Side-chain changes in a minibinder against an Alicyclobacillus Fur family regulator

The site considered here, on a Fur family transcriptional regulator from Alicyclobacillus, poses a problem of mixed chemistry. Aliphatic and aromatic side chains lie among hydroxyl groups and charges of both signs, so a binder has to cover nonpolar surface without leaving polar groups stranded. All structures and binding outcomes below are inferred by computation, and none is measured.

Target sequence: MDELLQRLRSEGFRMTQERLALLQQFRDIGRIVTPAEMHQIAQERGVSVGLTTVYRLFEALTKVGATVPFLVDGTIYYTFCDADHHHHVICMRCHRLTEVRGCPTYDGLPANWEVQGHRVDWFGVCPECQTDMQQAH

Starting 79-residue minibinder: NYRERFFDLIRQRDEARLVAALRDLLRDLARAGLISAEELDDLARIVDFLARYSGGSTDAFKEFYEAFGFDEKIEELER

Predicted complex (target, then binder):
Amino acid sequence: MDELLQRLRSEGFRMTQERLALLQQFRDIGRIVTPAEMHQIAQERGVSVGLTTVYRLFEALTKVGATVPFLVDGTIYYTFCDADHHHHVICMRCHRLTEVRGCPTYDGLPANWEVQGHRVDWFGVCPECQTDMQQAH
Amino acid sequence: NYRERFFDLIRQRDEARLVAALRDLLRDLARAGLISAEELDDLARIVDFLARYSGGSTDAFKEFYEAFGFDEKIEELER
Repeated sequence: MDELLQRLRSEGFRMTQERLALLQQFRDIGRIVTPAEMHQIAQERGVSVGLTTVYRLFEALTKVGATVPFLVDGTIYYTFCDADHHHHVICMRCHRLTEVRGCPTYDGLPANWEVQGHRVDWFGVCPECQTDMQQAH
Repeated sequence: NYRERFFDLIRQRDEARLVAALRDLLRDLARAGLISAEELDDLARIVDFLARYSGGSTDAFKEFYEAFGFDEKIEELER
């Protein structure tokens, strides 16, 4: 958290108390969200922010690499990206997000590239949703 | 009308024209007094963010349009 706040300050972004509260909820939410969903969740949890504030937070986080968009069934979702966690597995049914530690090996990269980083996200159906699909049949 | 053009540009996946159309809509809403000058600045900045970070996708603009209730604002503008 402190490193993220320092990066935001060095880019000229002010983190108001309102934005910090929203950021803490977004970091801890444990699922991918749209801006509208994050706005609704923040209000339900007593953080009174406008929808424009949510979009502005997502803009600031995107500029410093602390969030990325995901396209799921024609809708764009966001998740917090911790600098120490590069990978997630995401349920396409319930949108639950689980962090995955460790770096996969991949040998399909072009030859002679100096690789300076990577990001890997996995998409699927979580065990709980698999059980629900079986029961719905 | 603004809604028809917006959704036509979504279907065509024409991000550049979609961004221009949204900027025009925001200016027209502000001229009509349906959004404030501060709202115009905030919404225009969000459009610019989506244009830079949507990866050429128009899906984020559809979500933006729906989340901020532009259907209702357009109806008021065209009245």

The binder initially meets the target through its third and fourth helices. Each round mutates the working design, meaning the best design so far, and is judged against it.

Round 1. For the I46L/E63T variant, the interface with the target is predicted to bind worse. On binder helix 3, Ile46 packs against target Thr52 and Tyr55, whereas leucine keeps only Tyr55. On helix 4, Glu63 lies along target Thr75 and Ile76 and hydrogen-bonds to the Ile76 backbone. Threonine, probably too short to reach that strand, merely grazes Tyr55. Either loss could matter, and the starting design is kept.

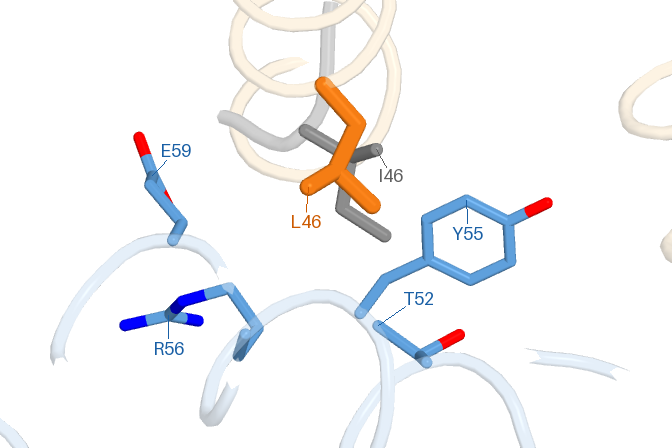
I46L near target Thr52, Tyr55, Arg56 and Glu59, with the old side chain gray, the new one orange and target residues blue. The close-ups each come from a single predicted structure, whose polar contacts are dashed; only those that persist from model to model count as bonds in the text.

Round 2. The binder carrying F49M/E63F is predicted to underperform the working design by a wide margin. The model cannot place it reliably on the target, so its contacts are unknown. Flexible methionine replaces the helix 3 ring that rests on target Glu59 and Thr62, while phenylalanine at binder position 63 cannot hydrogen-bond to the strand. Both are plausible liabilities.

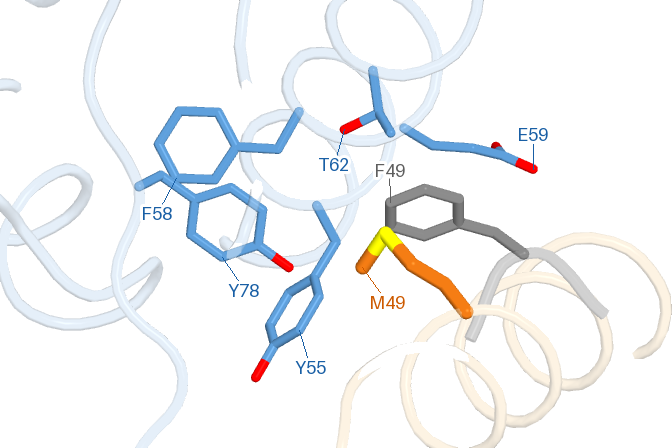
F49M with target Tyr55, Phe58, Glu59, Thr62 and Tyr78.

Round 3. By the model's reckoning, F64W/F68V is a weaker binder than the working design. On helix 4, tryptophan turns the glancing contact of Phe64 with target Tyr55 into real packing. However, Phe68 covers target Leu51, Thr52 and Tyr55, and valine only brushes Thr52. Uncovering that patch may cost more than the larger ring returns.

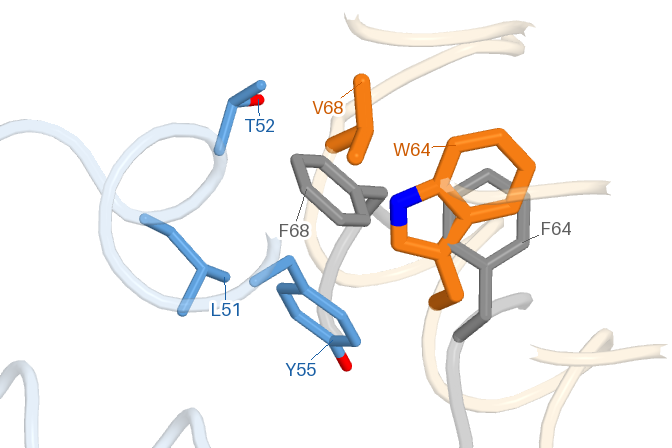
F64W and F68V with target Leu51, Thr52 and Tyr55.

Round 4. With F49A/R52F, predicted binding is far worse, and no dependable pose emerges. Removing binder Arg52 from helix 3 should relieve repulsion from target Lys63, but alanine strips away the ring that Phe49 sets against target Glu59 and Thr62. The lost packing is the likelier cause, although the pair does not separate the effects.

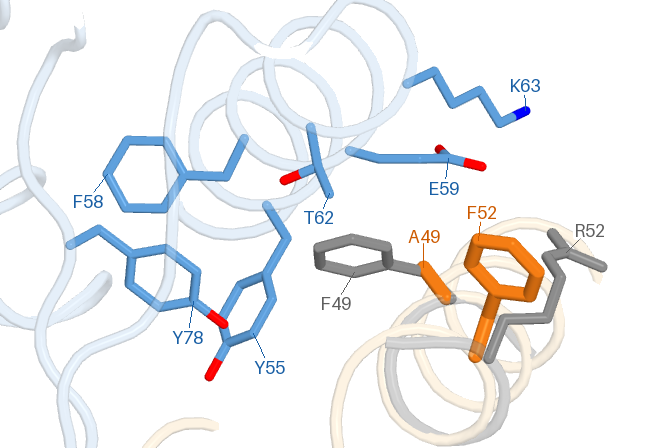
F49A and R52F, laid onto the earlier design's pose, with target Tyr55, Phe58, Glu59, Thr62, Lys63 and Tyr78.

Round 5. The binder carrying R45S/K62R roughly matches the working design in predicted binding. Arg45, on helix 3, forms a salt bridge with target Glu59 but sits near the like charges of target Arg56 and Lys63. Serine only skims Arg56 and Glu59, so the lost attraction and repulsion may cancel. Binder position 62 makes no lasting contact as lysine or arginine. Neither mutation is adopted.

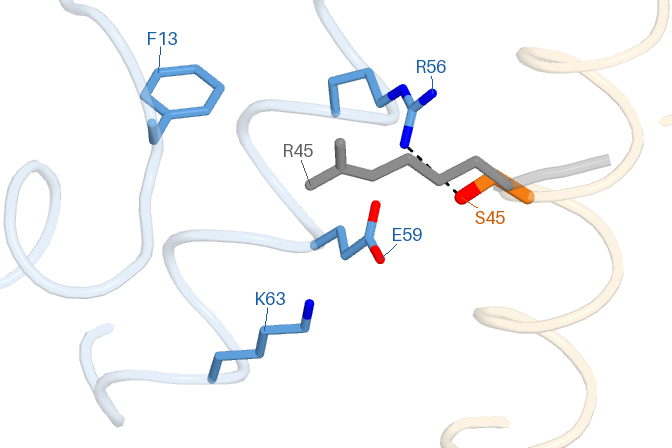
R45S with target Phe13, Arg56, Glu59 and Lys63.

Round 6. The model rates F49K/F68L a much weaker binder than the working design and finds no settled pose. Lysine might in principle pair with target Glu59, but it lacks the flat face of Phe49 and brings positive charge near target Arg56 and Lys63. Leucine simultaneously removes the ring covering target Leu51, Thr52 and Tyr55, so the cause remains unresolved.

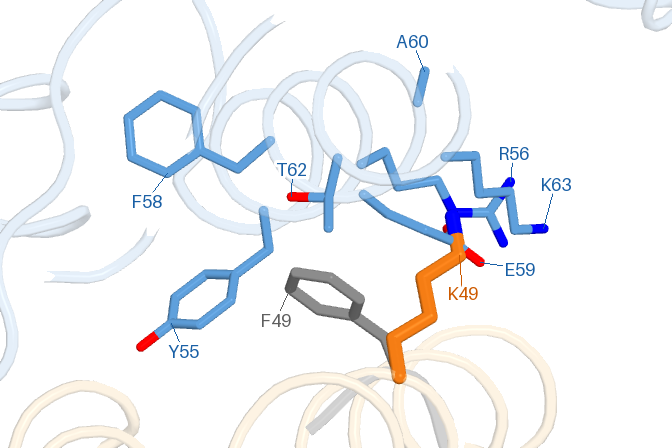
F49K, laid onto the earlier design's pose, with target Tyr55, Arg56, Phe58, Glu59, Ala60, Thr62 and Lys63.

Round 7. For E63G/F68D, the interface is predicted to bind far worse, and its geometry is uncertain. Glycine deletes the side chain that bonds to the backbone of target Ile76 and may loosen binder helix 4. Aspartate would put a charge against target Leu51 and Tyr55, where shedding its water is likely to be costly.

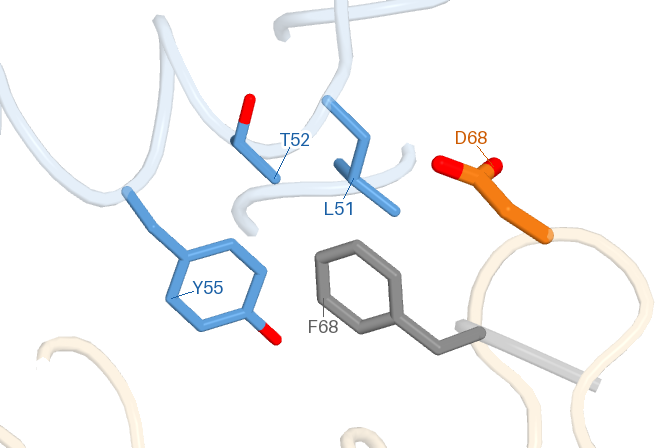
F68D, laid onto the earlier design's pose, with target Leu51, Thr52 and Tyr55.

Round 8. Carrying E63Q/A67F, the binder is expected to perform about as well as the working design. Glutamine has the reach of glutamate and preserves both the backbone hydrogen bond and the packing at target Ile76. On helix 4, phenylalanine expands the faint contacts of Ala67 into packing on target Pro35, Ala36, His39, Leu51 and Tyr55. The contacts do not explain why this extra coverage brings no gain, and the variant is set aside.

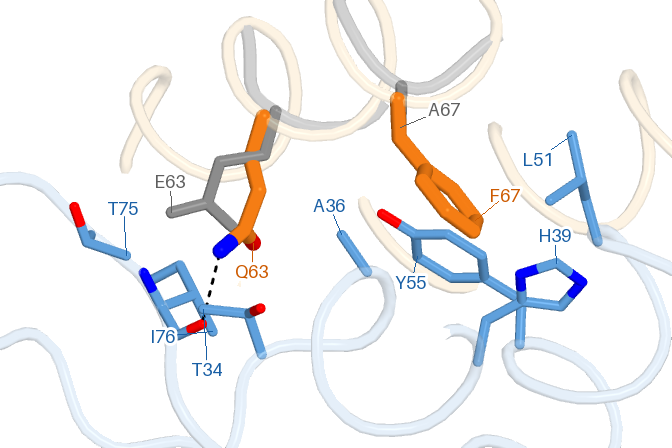
E63Q and A67F with target Thr34, Ala36, His39, Leu51, Tyr55, Thr75 and Ile76.

Round 9. By the model's reckoning, D42H/D59I is about as good a binder as the working design. On helix 3, histidine trades the salt bridge between Asp42 and target Arg56 for a hydrogen bond, adding packing on target Thr52. On helix 4, Asp59 lies against target Leu71, Gly74 and Ile76, whereas isoleucine keeps only Gly74, to whose backbone binder Ser57 now bonds. Gains and losses may balance, and the starting design stays.

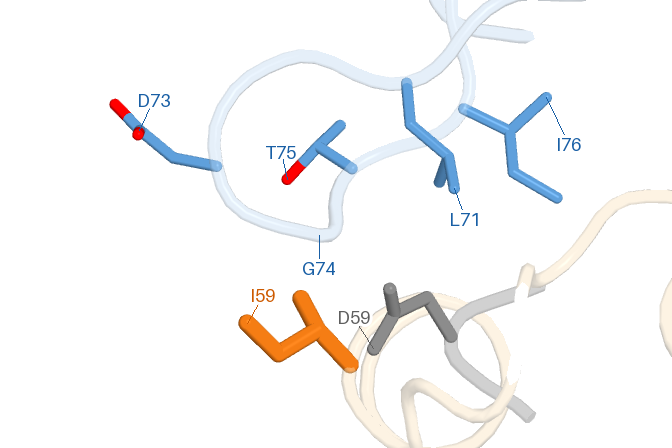
D59I with target Leu71, Asp73, Gly74, Thr75 and Ile76.

Round 10. For the R45S/E63Q variant, the interface is predicted to bind better. Ser45 now hydrogen-bonds to target Arg56, which arginine at this position would repel. Binder Gln63 keeps the packing and backbone hydrogen bond at target Ile76 without carrying a charge that needs solvating. Each mutation has appeared in a neutral pair (rounds 5 and 8), so neither earns sole credit. Both enter the working design.

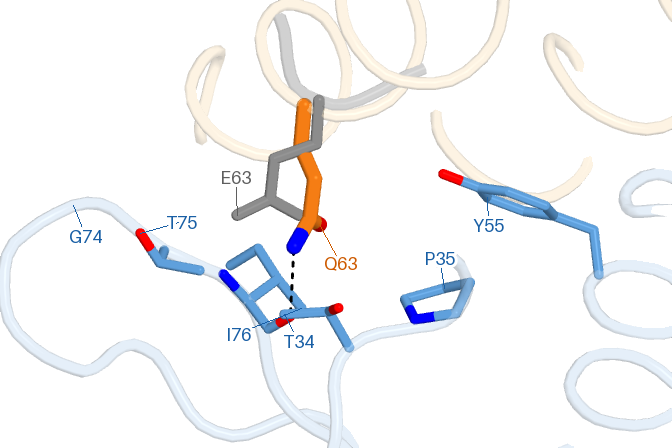
E63Q with target Thr34, Pro35, Tyr55, Gly74, Thr75 and Ile76.

Round 11. The binder carrying F49L/A67W falls far short of the working design in predicted binding, and no trustworthy pose results. Leucine is hydrophobic but may not reproduce the flat contact of Phe49 with target Glu59 and Thr62. Tryptophan could also crowd the space near target Ala36, Leu51 and Tyr55, although phenylalanine fits there in round 8.

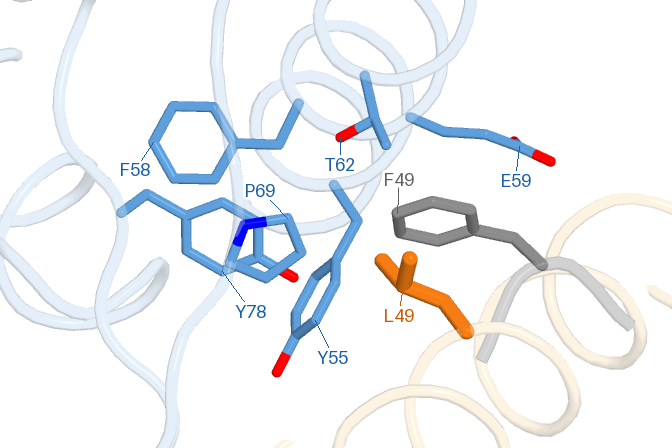
F49L with target Tyr55, Phe58, Glu59, Thr62, Pro69 and Tyr78.

Round 12. The model judges F49Y/Q63T a far weaker binder than the working design. Tyr49 retains the packing on target Glu59 and Thr62, adds target Tyr78, and hydrogen-bonds to Thr62 and Tyr78. Threonine at binder position 63 loses the hold on target Ile76, as in round 1, and binder Asp59 leaves target Leu71. Release of the strand may contribute, but the added hydroxyl at position 49 could carry its own cost.

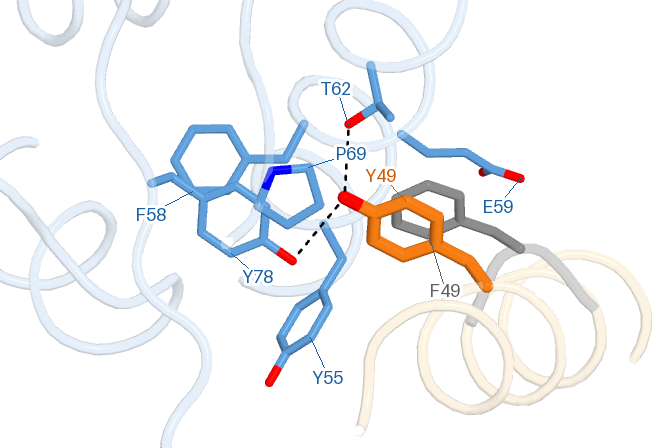
F49Y with target Tyr55, Phe58, Glu59, Thr62, Pro69 and Tyr78.

Round 13. With R52E/F68M, predicted binding is essentially unchanged. Binder position 52 has no persistent contact before or after the charge reversal. Methionine keeps target Leu51 while giving up the contacts of Phe68 with target Thr52 and Tyr55. New polar pairings, binder Asp42 with target Arg56 and binder Ser45 with target Glu59, may compensate. The variant is not carried forward.

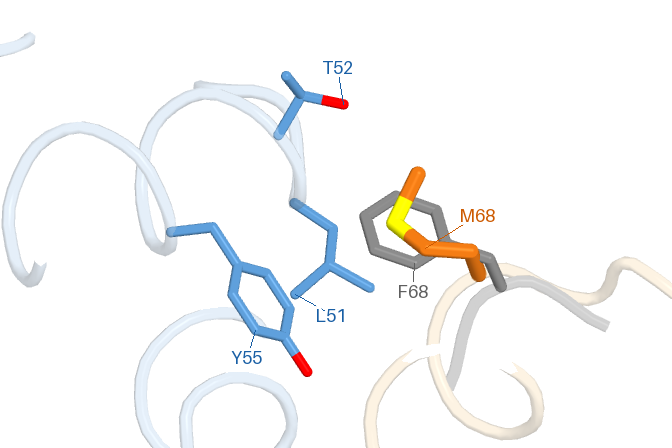
F68M with target Leu51, Thr52 and Tyr55.

Round 14. The binder carrying F49R/Q63D is predicted to underperform the working design severely, with no reliable placement on the target. Arginine substitutes a charged, flexible chain for the Phe49 ring. Aspartate is shorter than glutamine and may fail to reach the backbone of target Ile76, while restoring a negative charge beside it.

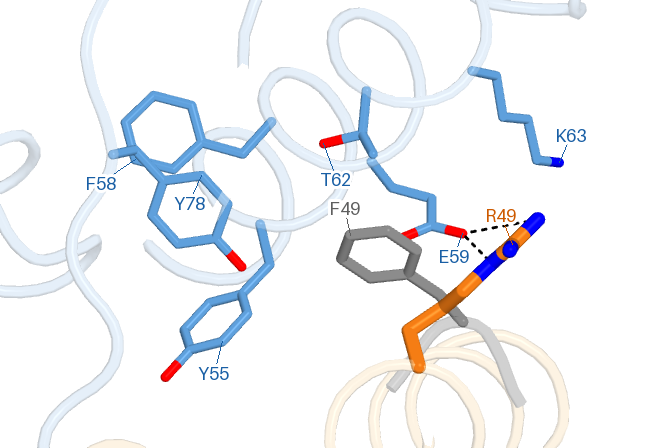
F49R with target Tyr55, Phe58, Glu59, Thr62, Lys63 and Tyr78.

Round 15. By the model's reckoning, D59V/F68M is a stronger binder than the working design. Valine contacts only target Gly74, but it removes a carboxylate from beside nonpolar Leu71 and Ile76 and acidic Asp73, a plausible benefit. Met68 again rests on target Leu51, and the Asp42 and Ser45 pairings of round 13 return. Binder Gln63 loses its hold on target Ile76, so that bond appears dispensable here. Because round 9 also removes the carboxylate without a gain, valine cannot be credited alone. Both mutations are adopted.

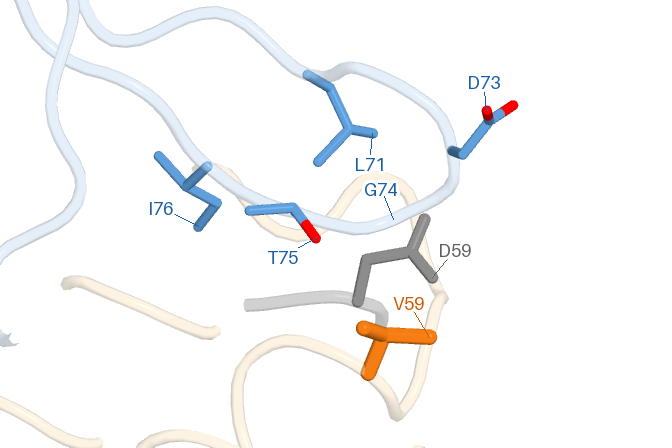
D59V with target Leu71, Asp73, Gly74, Thr75 and Ile76.

Round 16. For D42N/A60F, the interface is predicted to bind worse. Asparagine reduces the salt bridge with target Arg56 to a hydrogen bond. On helix 4, phenylalanine extends the contact of Ala60 with target Ile76 to target Pro69. Binder Val59 and Gln63 gain Ile76, but Val59 leaves target Gly74, and binder Phe49 and Tyr53 lose target Tyr78 and Pro69, respectively. The new ring may displace its neighbors, and the lost charge pair may add to the cost.

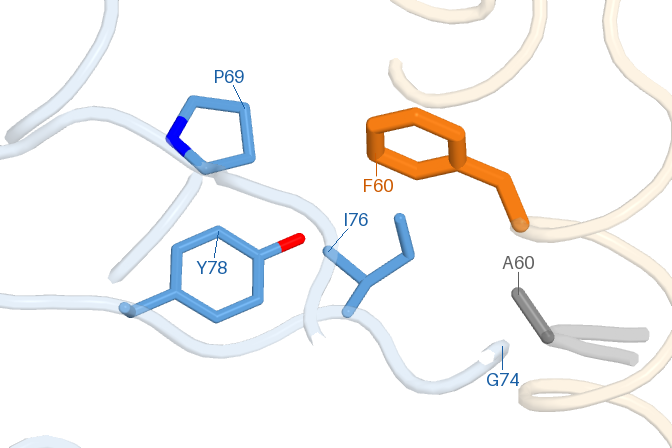
A60F with target Pro69, Gly74, Ile76 and Tyr78.

Round 17. Carrying F49Y/L50F, the binder is expected to perform far below the working design. Tyr49 again hydrogen-bonds to target Thr62 and Tyr78, but no longer packs on Tyr78 as Phe49 does. Binder position 50, on helix 3, contacts target Tyr55 as either leucine or phenylalanine. The contacts do not explain so large a drop, though its recurrence with tyrosine suggests that the hydroxyl is costly to accommodate.

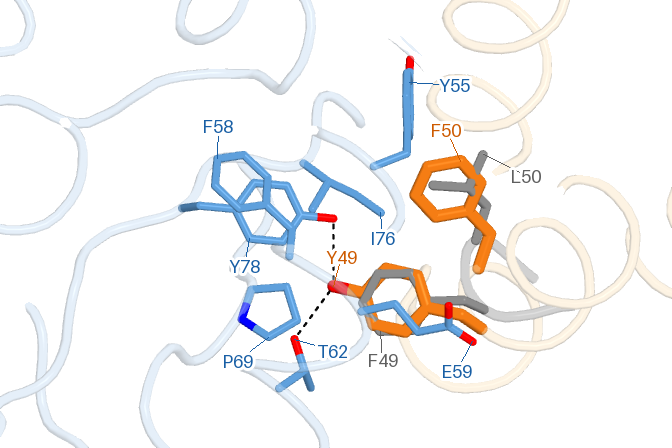
F49Y and L50F with target Tyr55, Phe58, Glu59, Thr62, Pro69, Ile76 and Tyr78.

Round 18. The model rates K62R/I74V about as good a binder as the working design. Binder positions 62, on helix 4, and 74, on helix 5, make no sustained target contact with either side chain, which probably explains the indifference. Binder Phe49 gains packing on target Phe58 without evident benefit, and the mutations are not retained.

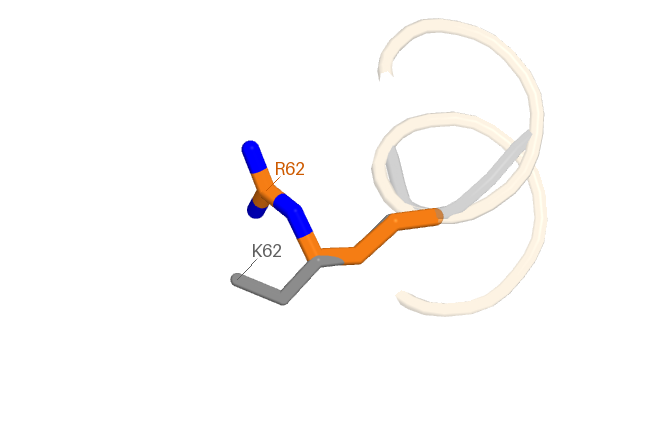
K62R, with no target residue close enough to be drawn.

The best design overall is that of round 15, which carries R45S/D59V/E63Q/F68M. It is predicted to bind far better than the starting design, with a confidently modelled interface.

Final sequence: NYRERFFDLIRQRDEARLVAALRDLLRDLARAGLISAEELDDLASIVDFLARYSGGSTVAFKQFYEAMGFDEKIEELER

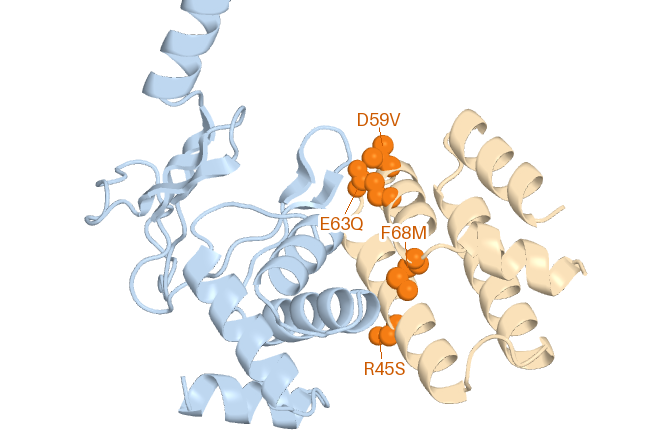
The final complex, with the target pale blue, the binder pale orange and side chains that differ from the start as orange spheres.

On binder helix 3, the predictions favor phenylalanine at position 49, packed against target Glu59, Thr62 and Tyr78. Every variant replacing it fares far worse, although each also carries a second mutation. Around it, binder Ile46, Leu50 and Phe64 cover target Tyr55 with nonpolar side chains, and binder Tyr53 meets target Thr62 and Pro69. The charged edge is served by acidic Asp42, paired with target Arg56, and small, neutral Ser45, bonded to target Arg56 and Glu59.

On helix 4, the predictions favor nonpolar valine at position 59 against target Gly74, small alanine at 60 against Ile76, and long, neutral glutamine at 63, which bonds to Thr75 in the final model. Position 68 accepts methionine or phenylalanine over target Leu51. The results argue against replacing Phe49, even with tyrosine, against short side chains or phenylalanine at 63, and against valine, leucine or aspartate at 68. Additional packing or hydrogen bonds do not by themselves ensure stronger predicted binding.